# Reading substitutions in a nanobody against a hemerythrin domain

The target is a hemerythrin domain-containing protein from Actinomycetes.

Target sequence (possibly one domain of the protein): MSTDAIVLLKEDHREIKAAFRRFQETGKNAHATKGRLVEKIIELLTVHTYTENEVMYPEVRGLLPALEGDILESYEEHHVVDLLVMELAALPPEAERFDAKTAVLIENVEHHIDEEEQEWFP

Starting nanobody (numbered sequentially, without an antibody scheme): QVQLQESGGGLVQAGGSLRLSCAASGSLSGIVAMDWDRQAPGKQRELVATITRFGRTYYADSVKGRFTISRDNAKNTVYLQMNSLKPEDTAVYYCNAERWLRVEDPTNYWGQGTQVTVSS

A model of the two together, with the target as the first chain:
């Protein structure tokens, strides 16, 4: 894994976390702003998971066979994120469960990002 | 830079309809939403309708059921269809585009406005 690729993935992670922070700081009834933020989050995650699934993970599997199980688990974590993303894309921001679903998405993605940066990128 | 040009305003009798247009040009990447706002004399500017990048729409309570925001991506144009107009809808209507270069650095671009006058 090249150092340039890791830098780019970390930059993606920073932008994703910034979007999460803006959502968490947004008032309960600011539905238009929440919609814009979730759409941006979906965009960022879609591009980022595609890059990991199609480029990074296959390369890491080939270079570090001991990580095979962790990588397969990460593919499934991306699948869960994709399902939440699909549901959020169809859910209006004023819906009863919108905030809770976004919070669960944030928690899953941050856990995944932290694991990558602390355990994989070294 | 984003440039916005409104058109379609005018004088109309109460109960009538108008369709406003907002044509966008310039650097359109990063636009996350386009809005219609209005400002009546002596009042603060208020959000009327918004449409997001994915097509989600939001309306002020005062216009729900009467106004419809829509978009033609081929023309980079956003519309506001205003039906069942009331004298209290009289205002200058402004188009706004919110563009995010970075998530924490939003920029808003405004058109010059178009007057809508609803006579009783």
């Amino acid at each position: 894994m090249s150092t340039d690729a890791i830098v780019l993935l970390k930059e993606d992670h920073r932008e994703i976390k910034a979007a999460f922070r803006r959502f968490q700081e947004t008032g309960k009834n600011a539905h238009a702003t929440k919609g814009r933020l979730v759409e941006k989050i979906i965009e960022l995650l879609t591009v980022h998971t595609y890059t990991e699934n199609e480029v990074m993970y296959p390369e890491v599997r080939g270079l570090l066979p001991a990580l095979e199980g962790d990588i397969l688990e990460s593919y499934e974590e991306h699948h869960v994120v994709d399902l939440l993303v699909m549901e959020l894309a169809a859910l209006p921001p004023e819906a009863e469960r919108f905030d809770a679903k976004t919070a669960v998405l944030i928690e899953n993605v941050e856990h995944h990002i932290d694991e990558e940066e602390q355990e994989w990128f070294p | 830079q984003v440039q916005l040009q409104e058109s379609g305003g005018g004088l109309v009798q109460a109960g009538g309809s108008l369709r406003l247009s907002c044509a966008a040009s310039g650097s359109l990447s990063g636009i996350v939403a386009m809005d219609w706002d209005r400002q009546a004399p002596g009042k603060q500017r208020e959000l009327v309708a918004t449409i997001t990048r994915f097509g989600r729409t939001y309306y002020a309570d005062s216009v729900k059921g009467r106004f419809t925001i829509s978009r033609d991506n081929a023309k980079n144009t956003v519309y506001l269809q205003m039906n069942s107009l009331k004298p209290e809808d009289t205002a200058v209507y402004y188009c706004n585009a919110e563009r995010w270069l970075r998530v924490e650095d939003p920029t808003n671009y405004w058109g010059q406005g178009t007057q809508v006058t609803v006579s009783s």

All structures and outcomes here are computed predictions, plausible but never checked by measurement.

## 1. T52V + R56M

Looking at T52V + R56M, the predicted binding verdict is strongly unfavorable. In the starting binder, both CDR2 residues hold target E39, T52 by a hydrogen bond and R56 by a salt bridge. R56 also hydrogen bonds to the backbone of target L88, A89 and L91. Valine and methionine cannot replace those polar bonds, which may be why no reliable binding arrangement emerges.

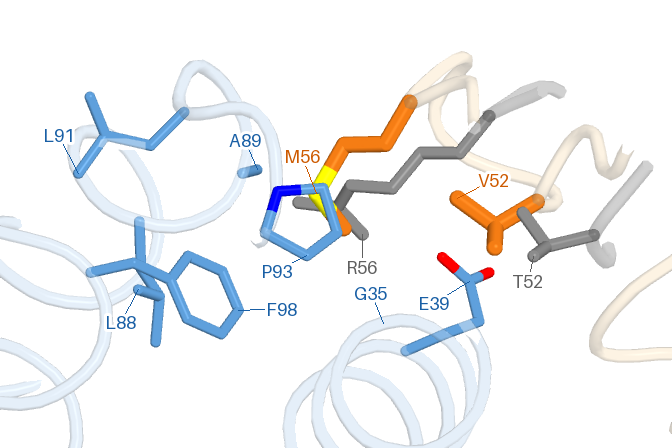
R56M and T52V near target E39, L88, A89 and L91, with old side chains gray, new ones orange and target residues blue. Here and below, any dashes link polar atoms that lie close in one sampled model; the description keeps to bonds found in a majority of the models.

## 2. M34E + F54W

The M34E + F54W variant shows improved predicted binding. In CDR2, W54 keeps the backbone hydrogen bond to target E39 and the packing against E39 and I42, and now reaches A89 too. Binder R56 loses its bond to target L88. The larger ring plausibly covers more nonpolar surface, but M34E in CDR1, despite having no lasting target contact, could also contribute. Both substitutions carry forward.

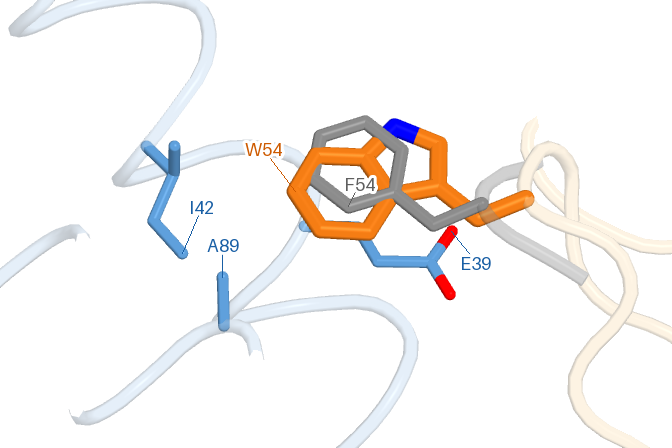
F54W beside target E39, I42 and A89.

## 3. D35E + R102P

Note on D35E + R102P: predicted binding goes down sharply. Binder D35 forms a salt bridge with target R36, while R102 in CDR3 only grazes target E15. Glutamate keeps the charge but adds length, and proline restricts the loop's backbone. Either could disturb the fit, though the model places this variant too uncertainly to tell.

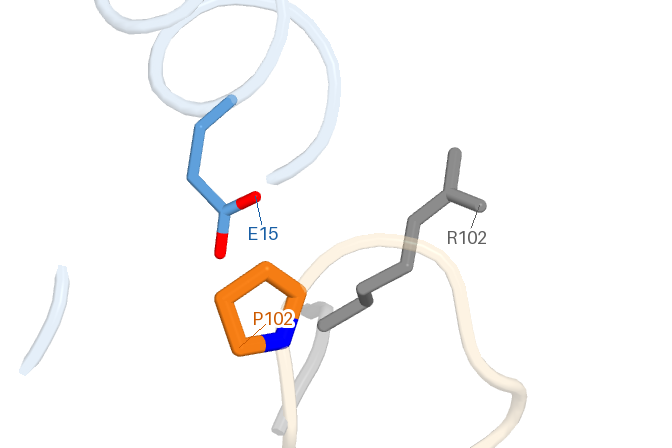
R102P near target E15, with the variant overlaid on the earlier design's pose.

## 4. D35T + R56K

D35T + R56K, compared with the running best, is predicted to reduce affinity. Binder T35 gives up the salt bridge to target R36. K56 still pairs with target E39 but loses the backbone bonds to A89 and L91, suggesting that charge alone cannot replace arginine's branched set of hydrogen bond donors. Binder T50 also loses its bond to R36, T52 its packing against E39, and W54 its bond to E39, although W54 gains contact with target K40.

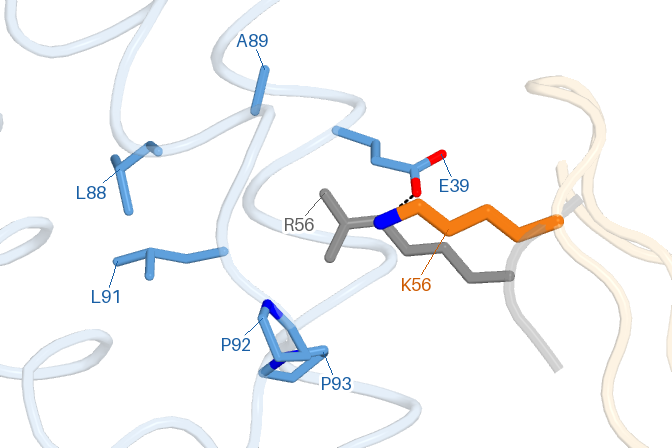
R56K with target E39, A89 and L91.

## 5. T52N + R56H

Looking at T52N + R56H, the modelled binding verdict is unfavorable. Binder N52 only brushes target R36 and E39, where threonine made a hydrogen bond to E39. H56 hydrogen bonds to E39 but lacks the salt bridge and seems too short to reach the backbone of target A89 and L91. Binder W54 loses its bond to E39 and its packing against I42 and A89, so the disturbance appears to spread along CDR2.

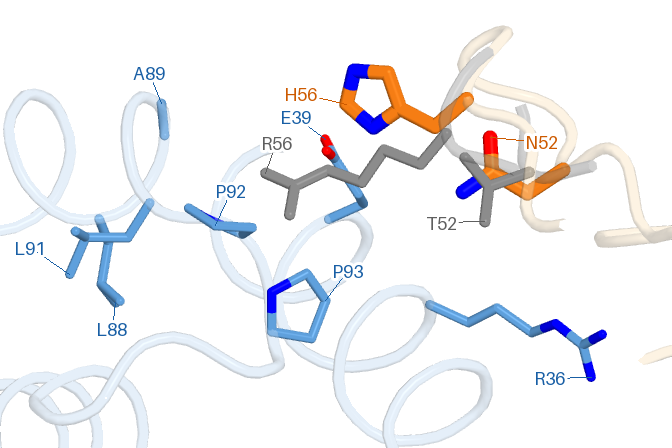
R56H and T52N with target R36, E39, A89 and L91.

## 6. D35T + T52N + R102V

The D35T + T52N + R102V variant shows greatly reduced predicted binding, with no dependable placement on the target. It removes binder D35's salt bridge to target R36, replaces the threonine that bonds to target E39, and swaps an arginine lightly touching target E15. Weakening the hold on R36 and E39 together may be too much, but the individual effects cannot be separated.

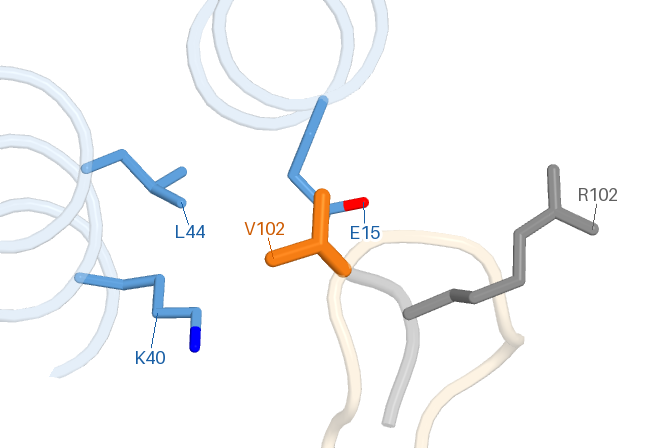
R102V near target E15, K40 and L44, superposed on the earlier design's pose.

## 7. D35T + E98D + V103S

Note on D35T + E98D + V103S: expected binding drops steeply, and the model finds no convincing complex. Binder D35 and E98 both form salt bridges with target R36, so this removes one acid and shortens the other. In CDR3, V103 lies against target E15, A18, A19, R22 and K40. Serine could keep its backbone bonds to E15 and R22 but offers much less nonpolar surface.

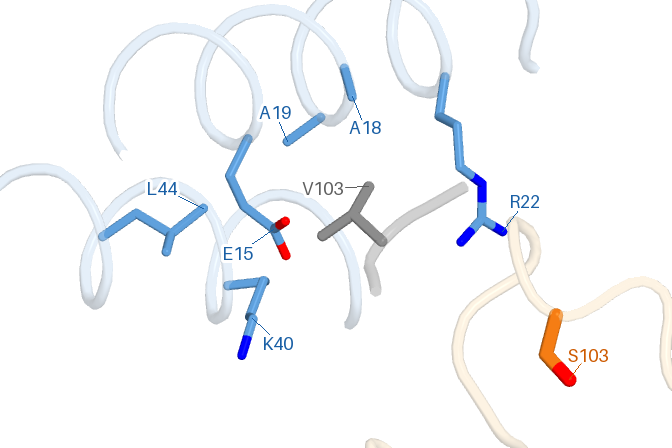
V103S among target E15, A18, A19, R22 and K40, shown on the earlier design's pose.

## 8. A33Y + R53T

A33Y + R53T, compared with the running best, is predicted to reduce affinity greatly. In CDR1, Y33 rests against target R36 as alanine did, but binder E98 loses its salt bridge to that arginine, perhaps through crowding by the ring. In CDR2, T53 hardly contacts target E39, losing both the backbone bond to it and the salt bridge to target E43.

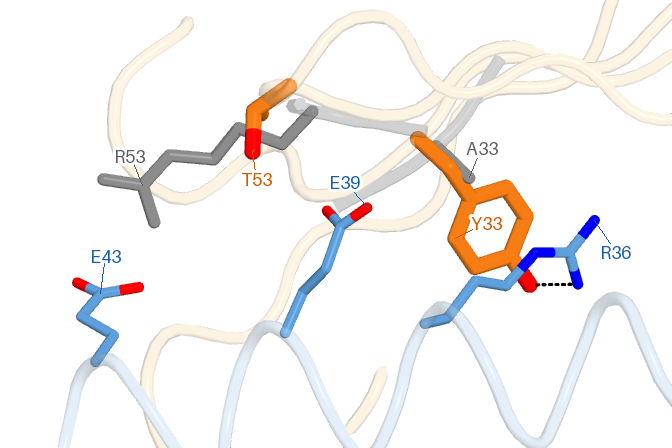
R53T and A33Y with target R36, E39 and E43.

## 9. E34M + R53S

Looking at E34M + R53S, the computed binding verdict is unfavorable. Binder S53 hydrogen bonds to target E39 but loses the salt bridge to E43, which gains a hydrogen bond from binder W54. Position 34 returns to methionine and still makes no steady target contact. The contacts do not settle which substitution is responsible.

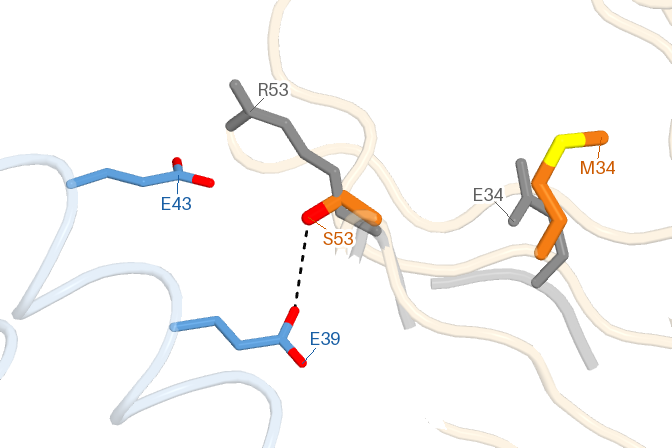
R53S and E34M, with target E39 and E43.

## 10. A33D + R56V + P106E

The A33D + R56V + P106E variant shows much weaker predicted binding and no trustworthy pose. Binder A33 sits against target R36, and P106 in CDR3 skims target R22. Acids beside those arginines look attractive on paper, but valine at binder position 56 cannot bond to target E39, A89 or L91. That loss is a plausible cause, given the earlier R56 replacements.

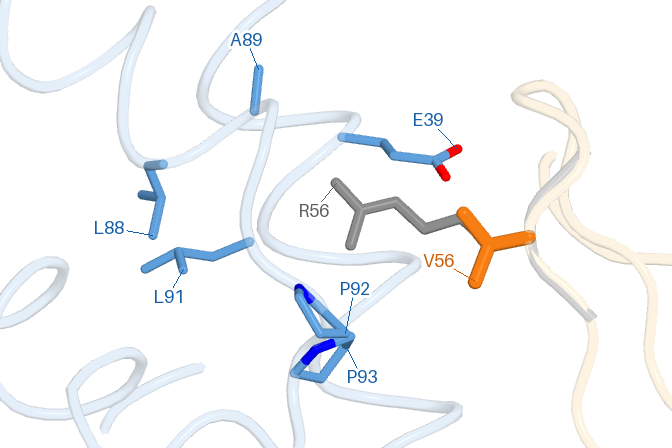
R56V near target E39, A89 and L91, overlaid on the earlier design's pose.

## 11. D35T + Y58F

Note on D35T + Y58F: predicted binding goes up. In CDR2, F58 keeps tyrosine's packing against target H31, A32 and P93, so the ring seems sufficient without a hydroxyl. Binder T35 retains only a faint contact with target R36. The contacts do not explain the gain, but the D35 salt bridge is evidently dispensable here, which casts suspicion on the other substitutions in variants 4, 6 and 7. Both changes join the running best.

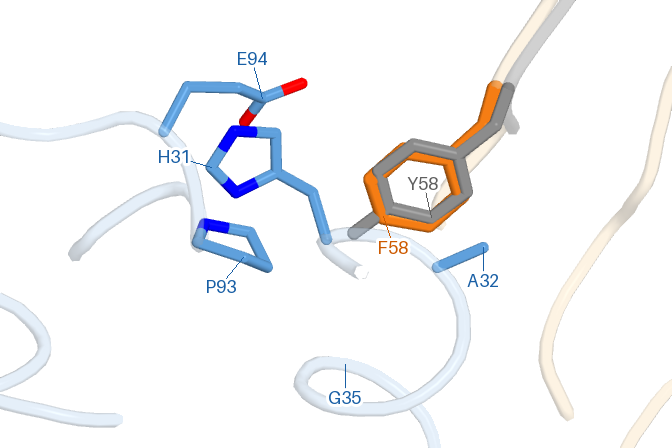
Y58F against target H31, A32 and P93.

## 12. A33I + W100F + R102K

A33I + W100F + R102K, compared with the running best, is predicted to weaken affinity severely, leaving the binder's placement unresolved. In CDR3, W100 spans target R22, R36, L37 and K40, where a broad ring suits leucine and the long stems of basic side chains. Phenylalanine would cover less. Isoleucine at binder position 33 may also crowd R36, and lysine may alter the salt bridge that binder R102 makes with target E11 in the running best.

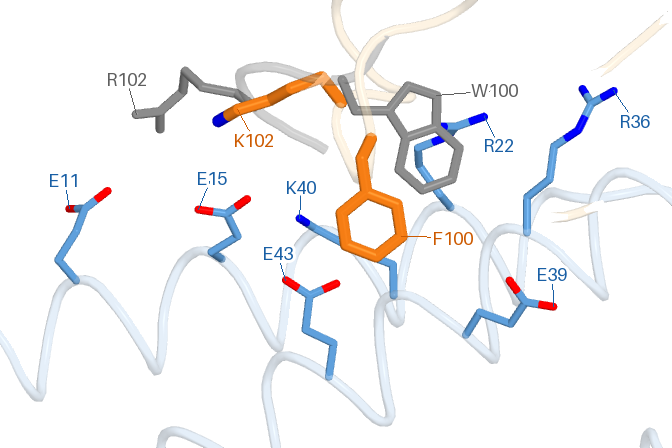
W100F and R102K near target E11, R22, R36 and K40, placed on the earlier design's pose.

## 13. T52K + F58L + L101G

Looking at T52K + F58L + L101G, the predicted verdict is heavily unfavorable, with no credible docking. Lysine at binder position 52 could attract target E39, but it puts a long positive chain near target R36 where a compact threonine fit. L58 gives up the flat ring lying against target H31, A32 and P93. Binder L101 scarcely meets target E15, though glycine might loosen CDR3.

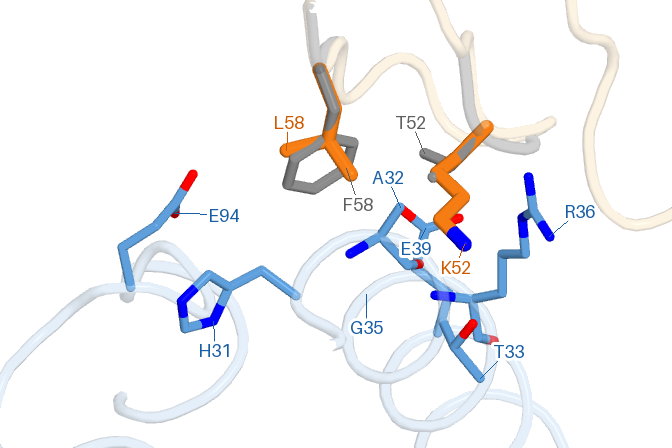
T52K and F58L near target H31, A32, R36 and E39, superposed on the earlier design's pose.

## 14. S29F + A33G + R53A

The S29F + A33G + R53A variant shows improved modelled binding. Binder A53 keeps the backbone bond to target E39 while dropping the salt bridge to E43, so that bridge is not essential. G33 largely withdraws from target R36, and binder T52 now nestles against it, perhaps using the freed space. Position 29 in CDR1 has no stable target contact before or after. No substitution can be credited alone, and all three carry forward.

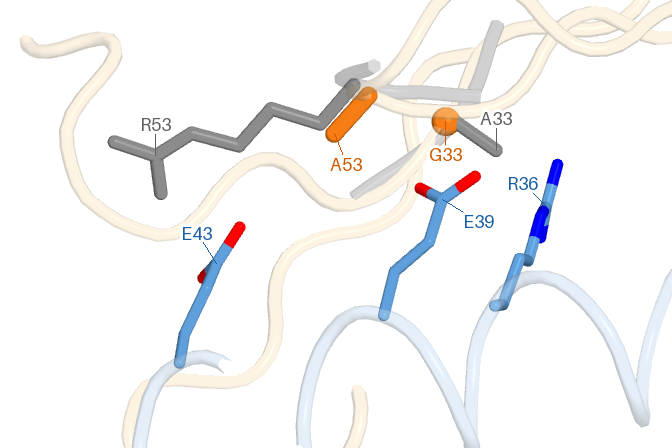
R53A and A33G with target R36, E39 and E43.

## 15. F58L + V103A

Note on F58L + V103A: predicted binding falls a long way. Binder L58 keeps target H31 and A32 but loses P93. A103 retains contact with target A19 and the backbone bond to R22, but loses the bond to E15 and the packing against E15, R22 and K40. New contacts from binder V32 and the E34 backbone to target R36, and from P106 to R22, apparently cannot offset shrinking both side chains.

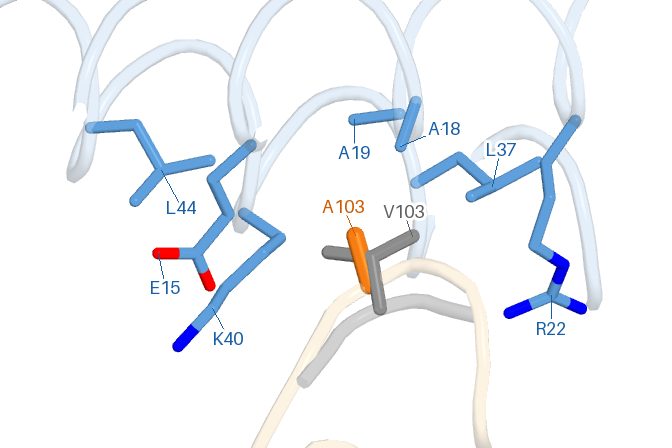
V103A among target E15, A19, R22 and K40.

## 16. A53F + F58I + E98I

A53F + F58I + E98I, compared with the running best, is expected to cut affinity sharply, and no well-defined complex forms in the model. Binder I98 cannot make the remaining salt bridge to target R36. I58 removes the ring beside target H31, A32 and P93, while F53 adds bulk where alanine's backbone bonds to target E39. Any of these could contribute.

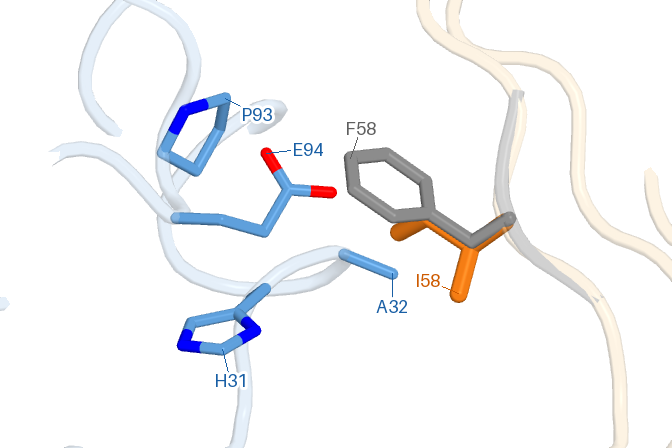
F58I near target H31, A32 and P93, shown on the earlier design's pose.

## 17. R56G + L101A

Looking at R56G + L101A, the computed binding verdict is very unfavorable, and the binder's position is again uncertain. Glycine removes the side chain that ties CDR2 to target E39, A89, L91 and P93. Binder L101 makes only a glancing contact with target E15, so losing R56 is the likelier cause, although an effect on CDR3's shape remains possible.

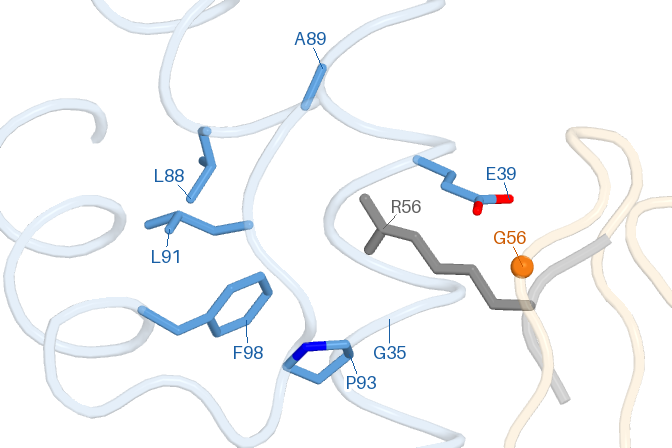
R56G near target E39, A89, L91 and P93.

## The final design and what the target wants

The overall best is variant 14, carrying S29F + A33G + M34E + D35T + R53A + F54W + Y58F. It is predicted to bind far better than the start, with a confidently modelled interface.

Final nanobody: QVQLQESGGGLVQAGGSLRLSCAASGSLFGIVGETWDRQAPGKQRELVATITAWGRTFYADSVKGRFTISRDNAKNTVYLQMNSLKPEDTAVYYCNAERWLRVEDPTNYWGQGTQVTVSS

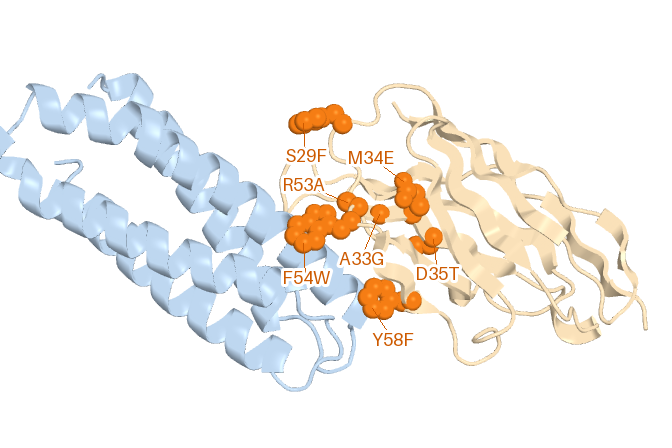
The final complex, with the target pale blue, the binder pale orange and side chains that differ from the start as orange spheres.

The predictions favor a binder organized around the target's helical residues R36 and E39. Target R36 takes a salt bridge from binder E98, a hydrogen bond from T50, and packing from T52 and W100. Target E39 takes a hydrogen bond from binder T52, backbone bonds from positions 53 and 54, and a salt bridge from R56. Arginine seems especially suited to position 56 because it also reaches the backbone of target A89 and L91.

Around that polar center, the model favors well-filled nonpolar contacts: binder W54 against target I42 and A89, an aromatic ring at 58 against H31, A32 and P93, W100 across R22, L37 and K40, and V103 beside E15, A19 and R22. Small residues are accommodated at binder positions 33 and 53, and the salt bridges from D35 and R53 appear optional. Binder E104 remains near the like-charged target E15, with no variant testing its effect.

The predictions argue against replacing binder T52, R56 or E98, adding bulk at 33, losing the ring at 58, or shrinking W100 or V103. Every such change comes in combination with others, so these are patterns across variants, with no single substitution's effect isolated.